Scientist: The target is a GatB/YqeY domain-containing protein from the Patescibacteria group. The binder is a 68-residue minibinder. Here are both sequences.
Target: MGLESQIEDDLKQATRERDQARVVVLRSVKNSVHNLAIAGKEQGKAVTAADWLKVIRSEIKKRQDAQALYDQGGRPELAAKESAEIKVLGNYLPAAPDAAQVKEQALKFKQDLNLSTPKDMGALTKALLEYFAGAIDGKLAANIAREVLS
Starting binder: DALAEAVRRIKQELGDPEIAAEVIEVVEAAAGKMGPAKLSPLVEKFMIRARERIRNQVEAEEEEEEAQ

This is the structural model for those sequences.
Amino acid sequence: MGLESQIEDDLKQATRERDQARVVVLRSVKNSVHNLAIAGKEQGKAVTAADWLKVIRSEIKKRQDAQALYDQGGRPELAAKESAEIKVLGNYLPAAPDAAQVKEQALKFKQDLNLSTPKDMGALTKALLEYFAGAIDGKLAANIAREVLS
Amino acid sequence: DALAEAVRRIKQELGDPEIAAEVIEVVEAAAGKMGPAKLSPLVEKFMIRARERIRNQVEAEEEEEEAQ
């Protein structure tokens, strides 16, 4: 089941339940993917499942930054509202992989892409970041890529 | 003055007076807890989020009306 279909179904359900908080959040995701699709079409690139995950992580990041400012500004009730939207978005992300899971996938990419030397570290790091769609940061990906290619 | 500049930008740039007042209140409270050098980058991020909130609310309302 793809994320696009899941989000469309959930938006329809949220509309029927009159759950406006979920409607607004899910529409934000659709709008951001739509903008990405317009930009990619000019370059001949289609939106991928990984792009959907990247959009969801970006939407979470924006809300995390706002939450921090609401906390600094003494408005914890508004920070809680941002936190609730983050939780809705987080339901669409895969569970964060541990280092062993990232290393297992790195070994698969090493074999499948025939990567063998430290010069391949950029390619392996990029593949990991795309595969995990923002669930891991660049430091973790680079550290594991270095470990696997050493 | 970084705070005065931020308040002026918020009033001028946010088209929703209720949201603008909310943002000003938060920024003024945060300014009391941090130095002016750290205030401007946080205000910029918050302005971006606030504009997105306003835009998404308007677009969601337009989409509901068109779906009827």
């Amino acid at each position: 089941m793809g994320l696009e279909s899941q989000i469309e179904d959930d938006l329809k359900q949220a509309t029927r339940e009159r759950d406006q908080a979920r409607v607004v959040v899910l529409r934000s995701v659709k709008n951001s993917v739509h903008n990405l699709a317009i930009a990619g079409k000019e370059q001949g690139k289609a939106v991928t499942a990984a792009d959907w995950l990247k959009v969801i992580r970006s939407e979470i990041k924006k809300r995390q930054d706002a939450q921090a400012l609401y906390d600094q500004g003494g408005r914890p009730e508004l920070a809680a509202k941002e936190s609730a939207e983050i939780k809705v978005l987080g339901n669409y992300l895969p569970a964060a992989p541990d280092a062993a899971q990232v290393k297992e996938q790195a070994l698969k990419f090493k074999q499948d892409l025939n990567l063998s030397t430290p010069k391949d570290m950029g390619a392996l790091t990029k593949a990991l970041l795309e595969y995990f769609a923002g669930a891991i940061d660049g430091k973790l990906a680079a550290n594991i890529a270095r470990e696997v290619l050493s | 003055d970084a705070l005065a500049e931020a308040v002026r930008r918020i009033k001028q740039e946010l088209g929703d007076p209720e949201i603008a007042a909310e943002v000003i209140e938060v920024v003024e409270a945060a300014a009391g807890k941090m130095g002016p050098a750290k205030l401007s980058p946080l205000v910029e991020k918050f302005m971006i989020r606030a504009r997105e909130r306003i835009r998404n609310q308007v677009e969601a309302e337009e989409e509901e009306e068109e779906a009827q």
How does the starting design sit?

Colleague: It lays its second and third helices across helical segments of the target. On binder helix 2, Val26 rests on the target's Leu69, Tyr70 and Arg75, while Glu25 forms a salt bridge with Arg75. On binder helix 3, Leu42 and Phe46 cover the target's Leu69 region, and Phe46 also meets Ala66 and Tyr70. Arg49 pairs with the target's Glu82 and Glu85, Glu52 with its Lys62, and Glu63 with its Arg27. All of this is computed: no binder discussed here has been made or tested, and both the structures and the effects on binding are predictions.

Scientist: Start with K33V/N56S. The binder's Lys33, at the end of helix 2, hydrogen-bonds through its side chain to the backbone of the target's Gln72. Asn56, on helix 3, touches the target's Ser28 and hydrogen-bonds to it. What does the double mutant do?

Colleague: It is predicted to be strongly deleterious, so the parent sequence stays as it is. The model gives no dependable placement for the mutant, so its new contacts can't be read. One likely factor is that valine's nonpolar side chain cannot replace lysine's hydrogen bond, though the two mutations aren't separated.

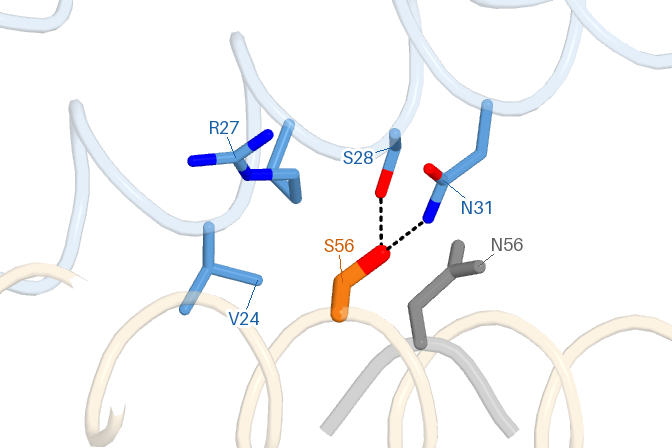
Close-up of N56S near the target's Val24, Arg27, Ser28 and Asn31, with the old side chain in gray, the new one in orange and the target's residues in blue. Here and below, any dashes link polar atoms that lie close in one sampled model; a bond that most other predictions lack is treated as absent in the text.

Scientist: Next is E25D/A30L, both on binder helix 2. Glu25 holds the salt bridge with the target's Arg75, and Ala30 lies against the target's Gln72. Does the pair help?

Colleague: The predicted effect is neutral, and the parent sequence is kept. Asp25 preserves the salt bridge, as its matching charge would suggest. Leu30 reaches the target's Leu69 and Gly73 as well as Gln72, but Glu22 loses its hydrogen bond to the target's Tyr70. The gain and the loss may offset each other.

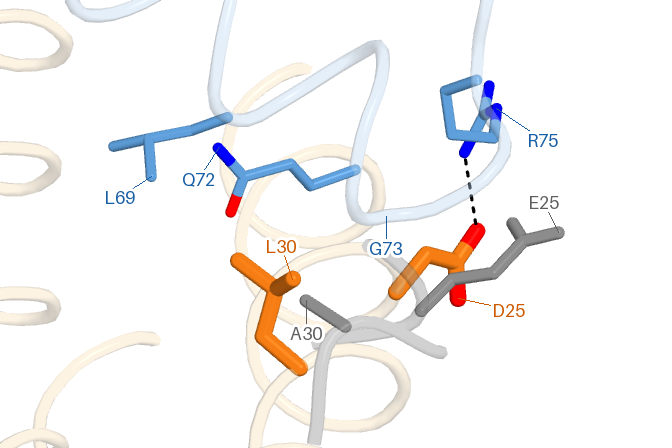
Close-up of E25D and A30L beside the target's Leu69, Gln72, Gly73 and Arg75.

Scientist: What about L42D/R53K/E64Y on helix 3? The binder's Leu42 sits on the target's Leu69, Arg53 hydrogen-bonds to its Tyr70, and Glu64 only grazes its Gln20.

Colleague: This mutant ranks lower than the parent sequence, which carries on unchanged. Its interface isn't predicted clearly enough to list new contacts. A plausible reason is that Asp42 would set a charge against nonpolar Leu69, but the other two mutations could contribute.

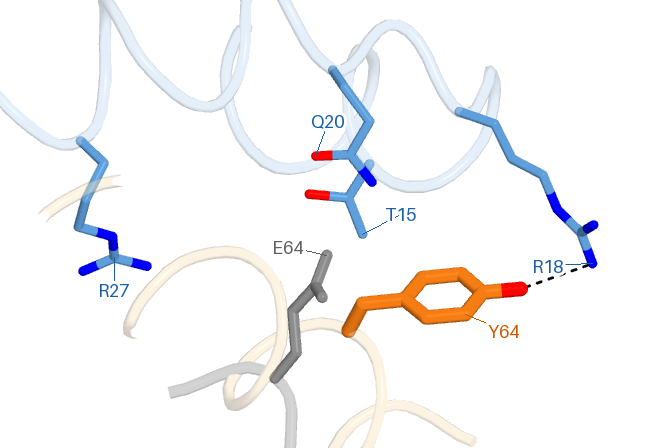
Close-up of E64Y near the target's Thr15, Arg18, Gln20 and Arg27.

Scientist: Now E22L/F46Y. The binder's Glu22 hydrogen-bonds to the target's Tyr70 and rests on Leu78. Phe46 covers the target's Ala66, Leu69 and Tyr70.

Colleague: It is predicted to be highly damaging, and neither mutation is carried forward. Where the new side chains settle is uncertain. Tyrosine keeps the aromatic ring but adds a polar hydroxyl, which may suit this largely nonpolar patch poorly.

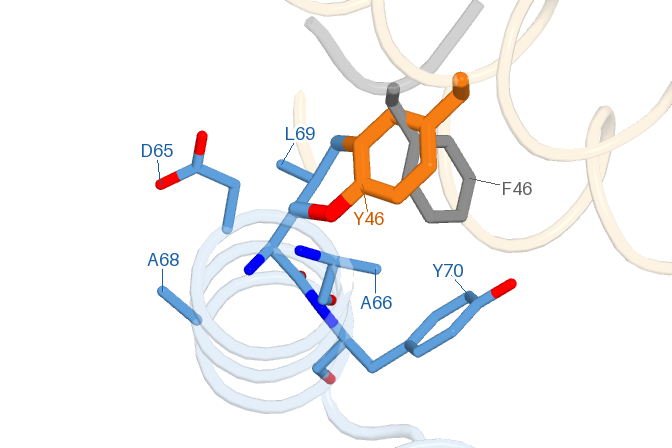
Close-up of F46Y with the target's Asp65, Ala66, Ala68, Leu69 and Tyr70.

Scientist: Does isoleucine at 22 change the picture? E22I/F46Y removes the same Glu22 and Phe46 contacts.

Colleague: No, the predicted effect is again strongly negative, and the parent sequence remains. This interface is also unresolved. The result fits the same concern about Tyr46, but because position 22 changes in both mutants, the blame can't be assigned.

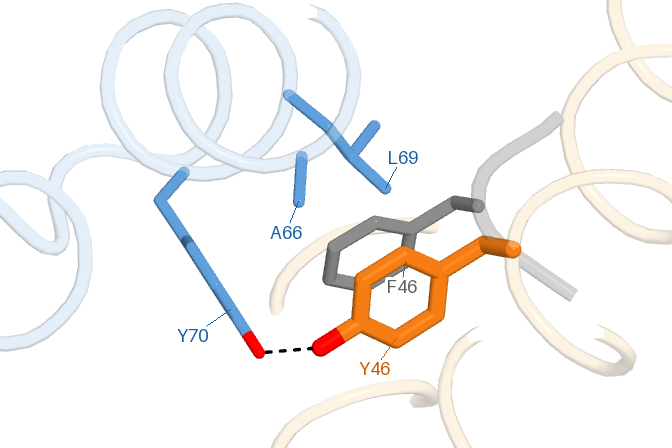
Close-up of F46Y facing the target's Ala66, Leu69 and Tyr70.

Scientist: Consider R49H/E64R. The binder's Arg49 bridges to the target's Glu82 and Glu85 and lies on Arg63 and Ala66, despite the like charge of Arg63. Glu64 still only grazes Gln20.

Colleague: That mutant is predicted to be deleterious, so Arg49 and Glu64 stay. The contacts it would make remain unclear. Histidine is mostly uncharged at neutral pH, so it probably answers the two target glutamates less well than arginine does.

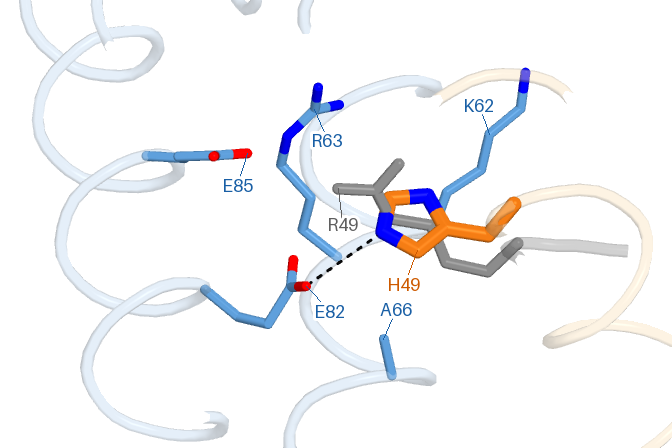
Close-up of R49H among the target's Lys62, Arg63, Ala66, Glu82 and Glu85.

Scientist: Try F46L/E59Q. Phe46 covers the target's Ala66, Leu69 and Tyr70, and the binder's Glu59 hydrogen-bonds to the target's Asn31.

Colleague: This one is predicted to be beneficial, and both mutations enter the parent sequence. Leu46 stays on the target's Leu69 and Tyr70 but leaves Ala66. Gln59 merely skims Arg27 and Asn31, and Glu22 drops its hydrogen bond to Tyr70. The listed contacts shrink, so they don't explain the gain.

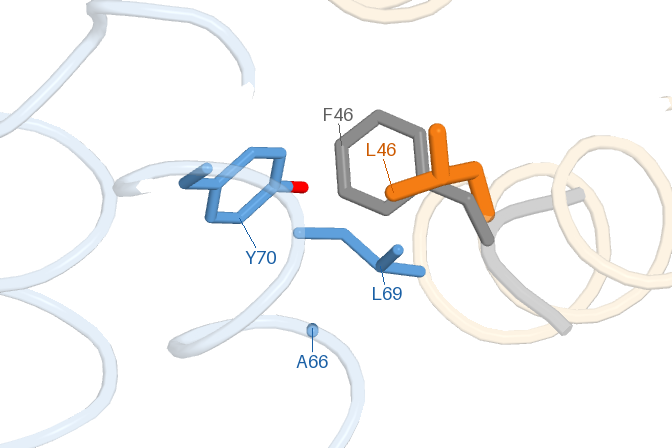
Close-up of F46L against the target's Ala66, Leu69 and Tyr70.

Scientist: From that new parent, take E25A/M34V/L46K. Glu25 bridges to the target's Arg75, Met34 in the loop lightly touches Gln72, and Leu46 rests on Leu69 and Tyr70.

Colleague: The predicted effect is strongly negative, and all three mutations are dropped. No trustworthy set of new contacts emerges. Lys46 would bring a charge to a greasy patch, a likely problem, although Ala25 also gives up the charge that pairs with Arg75.

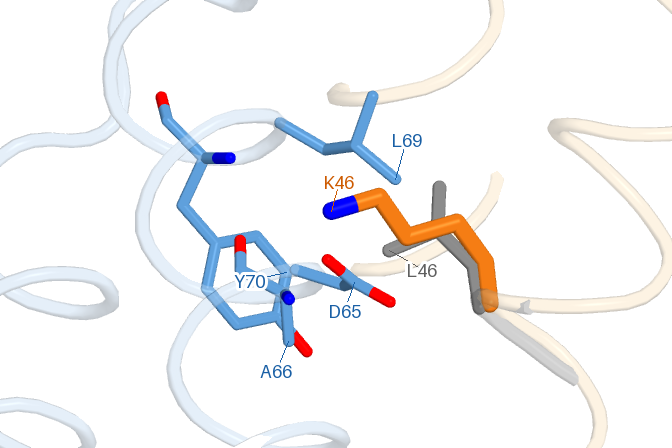
Close-up of L46K, with the variant laid onto the earlier design's pose, near the target's Asp65, Ala66, Leu69 and Tyr70.

Scientist: And L46S/N56M/Q59M? Leu46 has the contacts just described. The binder's Asn56 touches the target's Val24 and hydrogen-bonds to Ser28, and Gln59 skims Arg27 and Asn31.

Colleague: It ranks far lower, leaving the parent sequence intact. The new arrangement can't be read with any confidence. Serine is small and polar, so it probably covers Leu69 and Tyr70 less well than leucine, but the methionines may matter too.

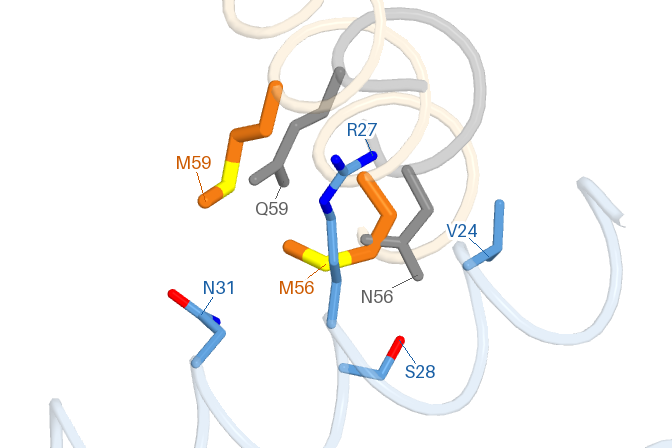
Close-up of N56M and Q59M around the target's Val24, Arg27, Ser28 and Asn31.

Scientist: Next, K45Y/Q59M/E63D. The binder's Lys45 forms a salt bridge with the target's Asp65, though Lys61 is also near. Gln59 skims Arg27 and Asn31, and Glu63 bridges to Arg27.

Colleague: The triple mutant is predicted to be severely damaging, and none of it is retained. Its contacts are not resolved. Tyr45 lacks the positive charge that meets Asp65, which may be part of the cost.

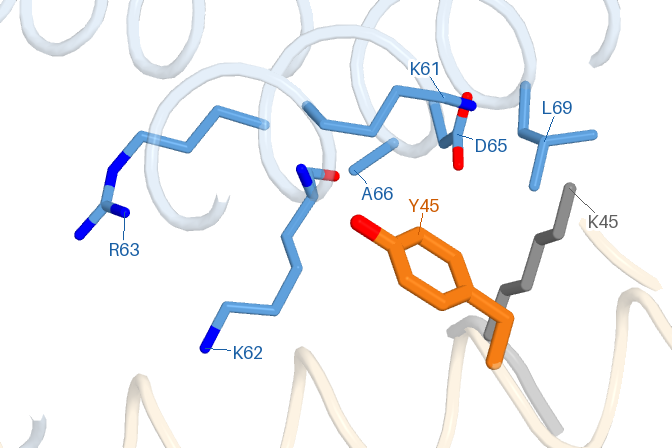
Close-up of K45Y, with the variant laid onto the earlier design's pose, near the target's Lys61, Lys62, Arg63, Asp65, Ala66 and Leu69.

Scientist: What happens with E22Y/Q59E? Glu22 now rests only on the target's Leu78, and Gln59 would return to the starting glutamate.

Colleague: It is predicted to be deleterious, so Glu22 and Gln59 remain. The model doesn't settle on an interface here, and the contacts don't show which mutation is responsible.

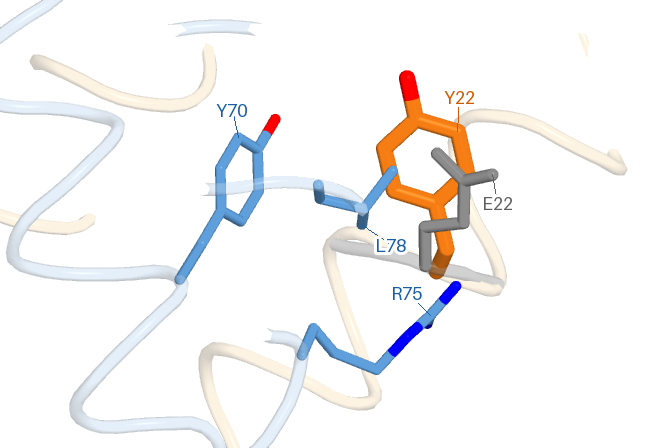
Close-up of E22Y near the target's Tyr70, Arg75 and Leu78.

Scientist: Then R49Q/E52N/R53N. Arg49 bridges to the target's Glu82 and Glu85 and lies on Arg63 and Ala66. Glu52 pairs with Lys62, with Glu59 of the target nearby, and Arg53 hydrogen-bonds to Tyr70.

Colleague: A strongly deleterious effect is predicted, and the parent sequence holds. What replaces those contacts is unknown. All three mutations remove charge, so losing the pairings with Glu82, Glu85 and Lys62 is a reasonable suspect.

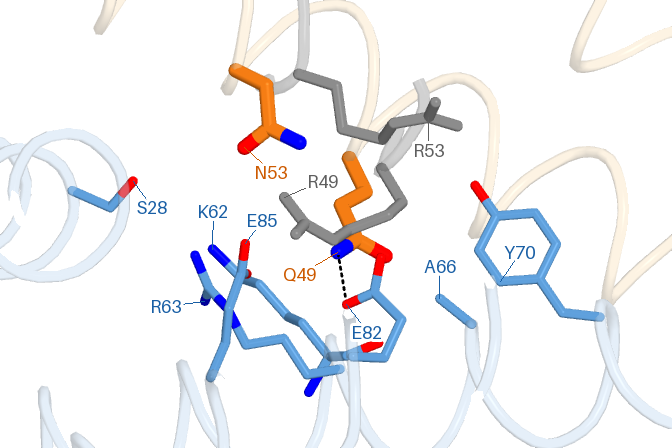
Close-up of R49Q and R53N with the target's Ser28, Lys62, Arg63, Ala66, Tyr70, Glu82 and Glu85.

Scientist: Now V26T/L42A/N56A. Val26 touches the target's Leu69, Tyr70 and Arg75, Leu42 sits on Leu69, and Asn56 meets Val24 and hydrogen-bonds to Ser28.

Colleague: It is predicted to be highly advantageous, and all three mutations join the parent sequence. Thr26 keeps only Tyr70, Ala42 stays on Leu69, and Ala56 stays on Val24 without the hydrogen bond. Elsewhere, Ala30 meets Gln72, Leu46 regains Ala66, and Arg55 reaches Asn31. Less bulk at 42 may let neighboring residues settle closer, but no single mutation can be credited.

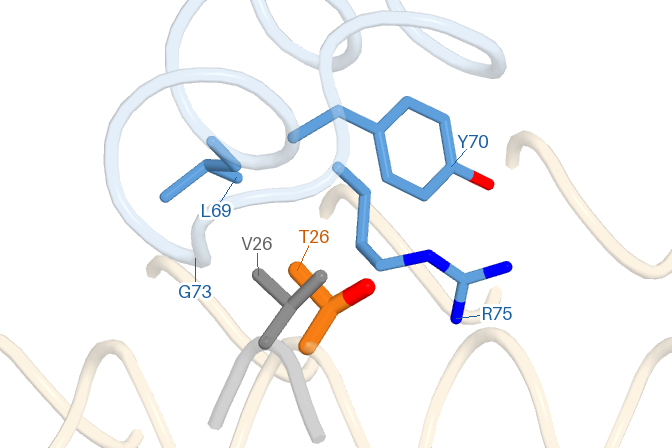
Close-up of V26T beside the target's Leu69, Tyr70, Gly73 and Arg75.

Scientist: With that parent, test T26W/R49S/Q59D. Thr26 touches the target's Tyr70, Arg49 keeps its bridges to Glu82 and Glu85, and Gln59 now lies on Arg27 and hydrogen-bonds to Asn31.

Colleague: The predicted effect is strongly negative, so nothing is carried over. The new contacts stay undefined. Ser49 has no charge to offer the two glutamates, a probable contributor alongside the much larger Trp26.

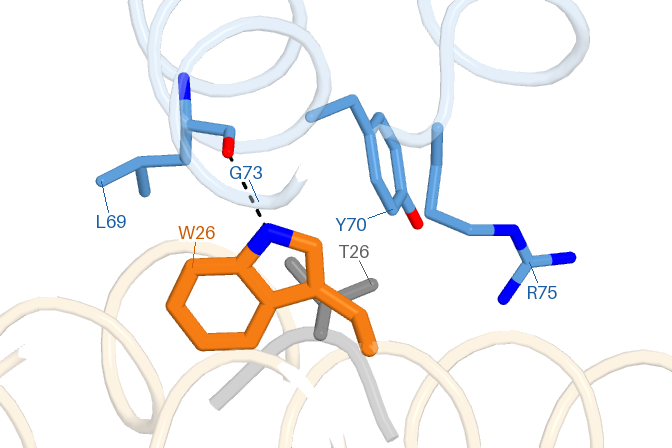
Close-up of T26W near the target's Leu69, Tyr70, Gly73 and Arg75.

Scientist: How about E22S/A42F/R55E? Glu22 rests on the target's Leu78, Ala42 on Leu69, and Arg55 on Asn31.

Colleague: That ranks far lower, and the parent sequence is unchanged. This time the contacts can be read. Ser22 just brushes Arg75 and Leu78, Phe42 touches Leu69 and Gln72, and Glu55 has no lasting contact. Thr26 gains a hydrogen bond to Arg75 and Lys45 reaches Leu69, yet Ala30 and Lys33 both lose Gln72. Bulky Phe42 may displace those neighbors.

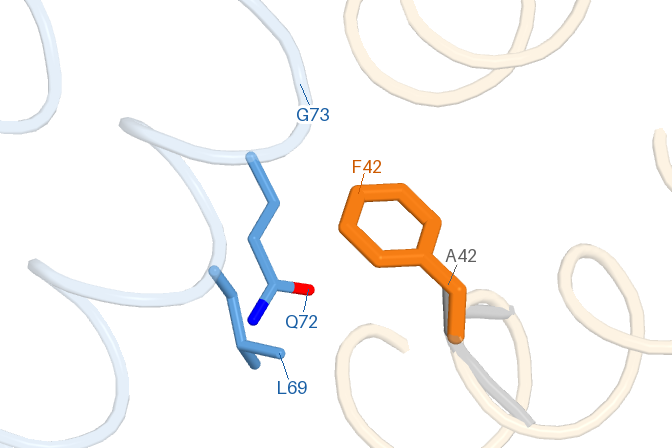
Close-up of A42F, with the old binder laid onto the new pose, near the target's Leu69, Gln72 and Gly73.

Scientist: A30L returns, now with Q57E. Ala30 touches the target's Gln72, and the binder's Gln57 barely meets Val24.

Colleague: Together they are predicted to be beneficial, and both are kept. Leu30 spans the target's Leu69, Gln72 and Gly73, and Glu57 rests on Val24, while Arg53 loses its hydrogen bond to Tyr70. Leucine's larger nonpolar surface plausibly helps, but A30L is neutral alongside E25D, so its own share is unclear.

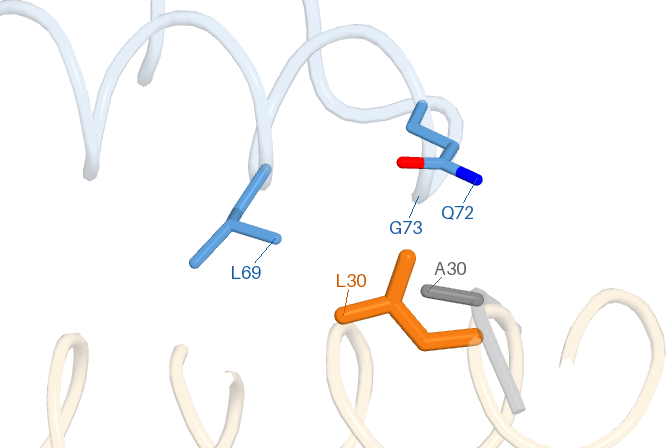
Close-up of A30L against the target's Leu69, Gln72 and Gly73.

Scientist: From there, K33E/K45E/A56G. Lys33 hydrogen-bonds to the backbone of the target's Gln72, Lys45 bridges to Asp65, and Ala56 touches Val24 and Arg27.

Colleague: It is predicted to be strongly deleterious, and the parent sequence stands. Glu33 hardly meets Gln72, Glu45 faces the like charge of Asp65, and Gly56 has no steady contact. Glu57 and Ala60 also leave Val24 and Val23. Arg53 regains its hydrogen bond to Tyr70, and Arg49 touches Glu82 more closely, but this doesn't compensate. Repulsion at Asp65 is a likely part of the loss.

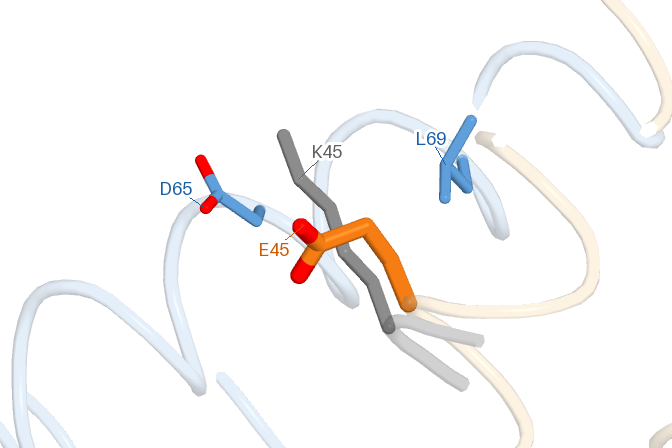
Close-up of K45E near the target's Asp65 and Leu69.

Scientist: So which sequence ranks highest overall?

Colleague: The parent sequence from before that last mutant. It carries V26T/A30L/L42A/F46L/N56A/Q57E/E59Q relative to the start, and is predicted to be far better than it.
Final binder: DALAEAVRRIKQELGDPEIAAEVIETVEALAGKMGPAKLSPAVEKLMIRARERIRAEVQAEEEEEEAQ

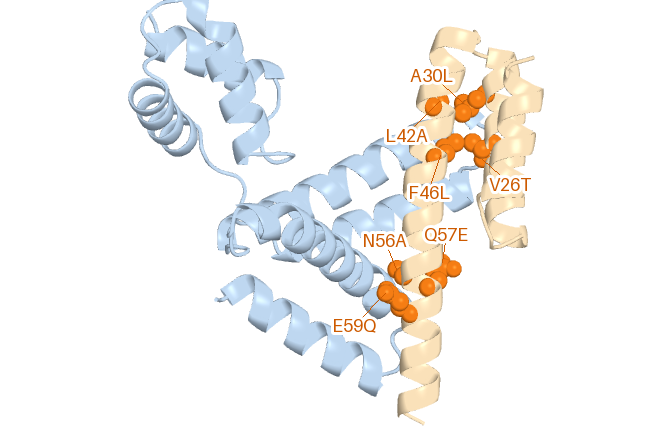
The whole final complex, with the target in pale blue, the binder in pale orange and the side chains that differ from the start as orange spheres.

Scientist: What does this target want from a binder?

Colleague: The predictions favor a compact nonpolar center with matched charges around it. At binder position 46, leucine suits the target's Ala66, Leu69 and Tyr70, while mutants with tyrosine, lysine or serine there all rank lower. Alanine at 42 suits Leu69; aspartate and phenylalanine appear only in losing mutants. Leucine at 30 covers Leu69, Gln72 and Gly73, with an effect ranging from neutral to beneficial depending on its partner mutation.

Scientist: And the charged positions?

Colleague: Keep arginine at 49 for the target's Glu82 and Glu85, since histidine, glutamine and serine all appear in losing mutants. Keep lysine at 45 for Asp65 and at 33 for the Gln72 backbone, and glutamate at 52 for Lys62 and at 63 for Arg27. At 25, an acid suits Arg75: aspartate is tolerated in its pair, whereas alanine falls in a losing mutant. Glutamate at 22 is also worth keeping, though the contacts don't fully say why.

Scheme-wise, threonine at 26 and alanine at 56 belong to the best design, and glutamine at 59 meets Arg27 and Asn31. Avoid tryptophan at 26, and serine, methionine or glycine at 56. Most of these mutations are tested in combination, so each is a strong hint rather than an isolated effect.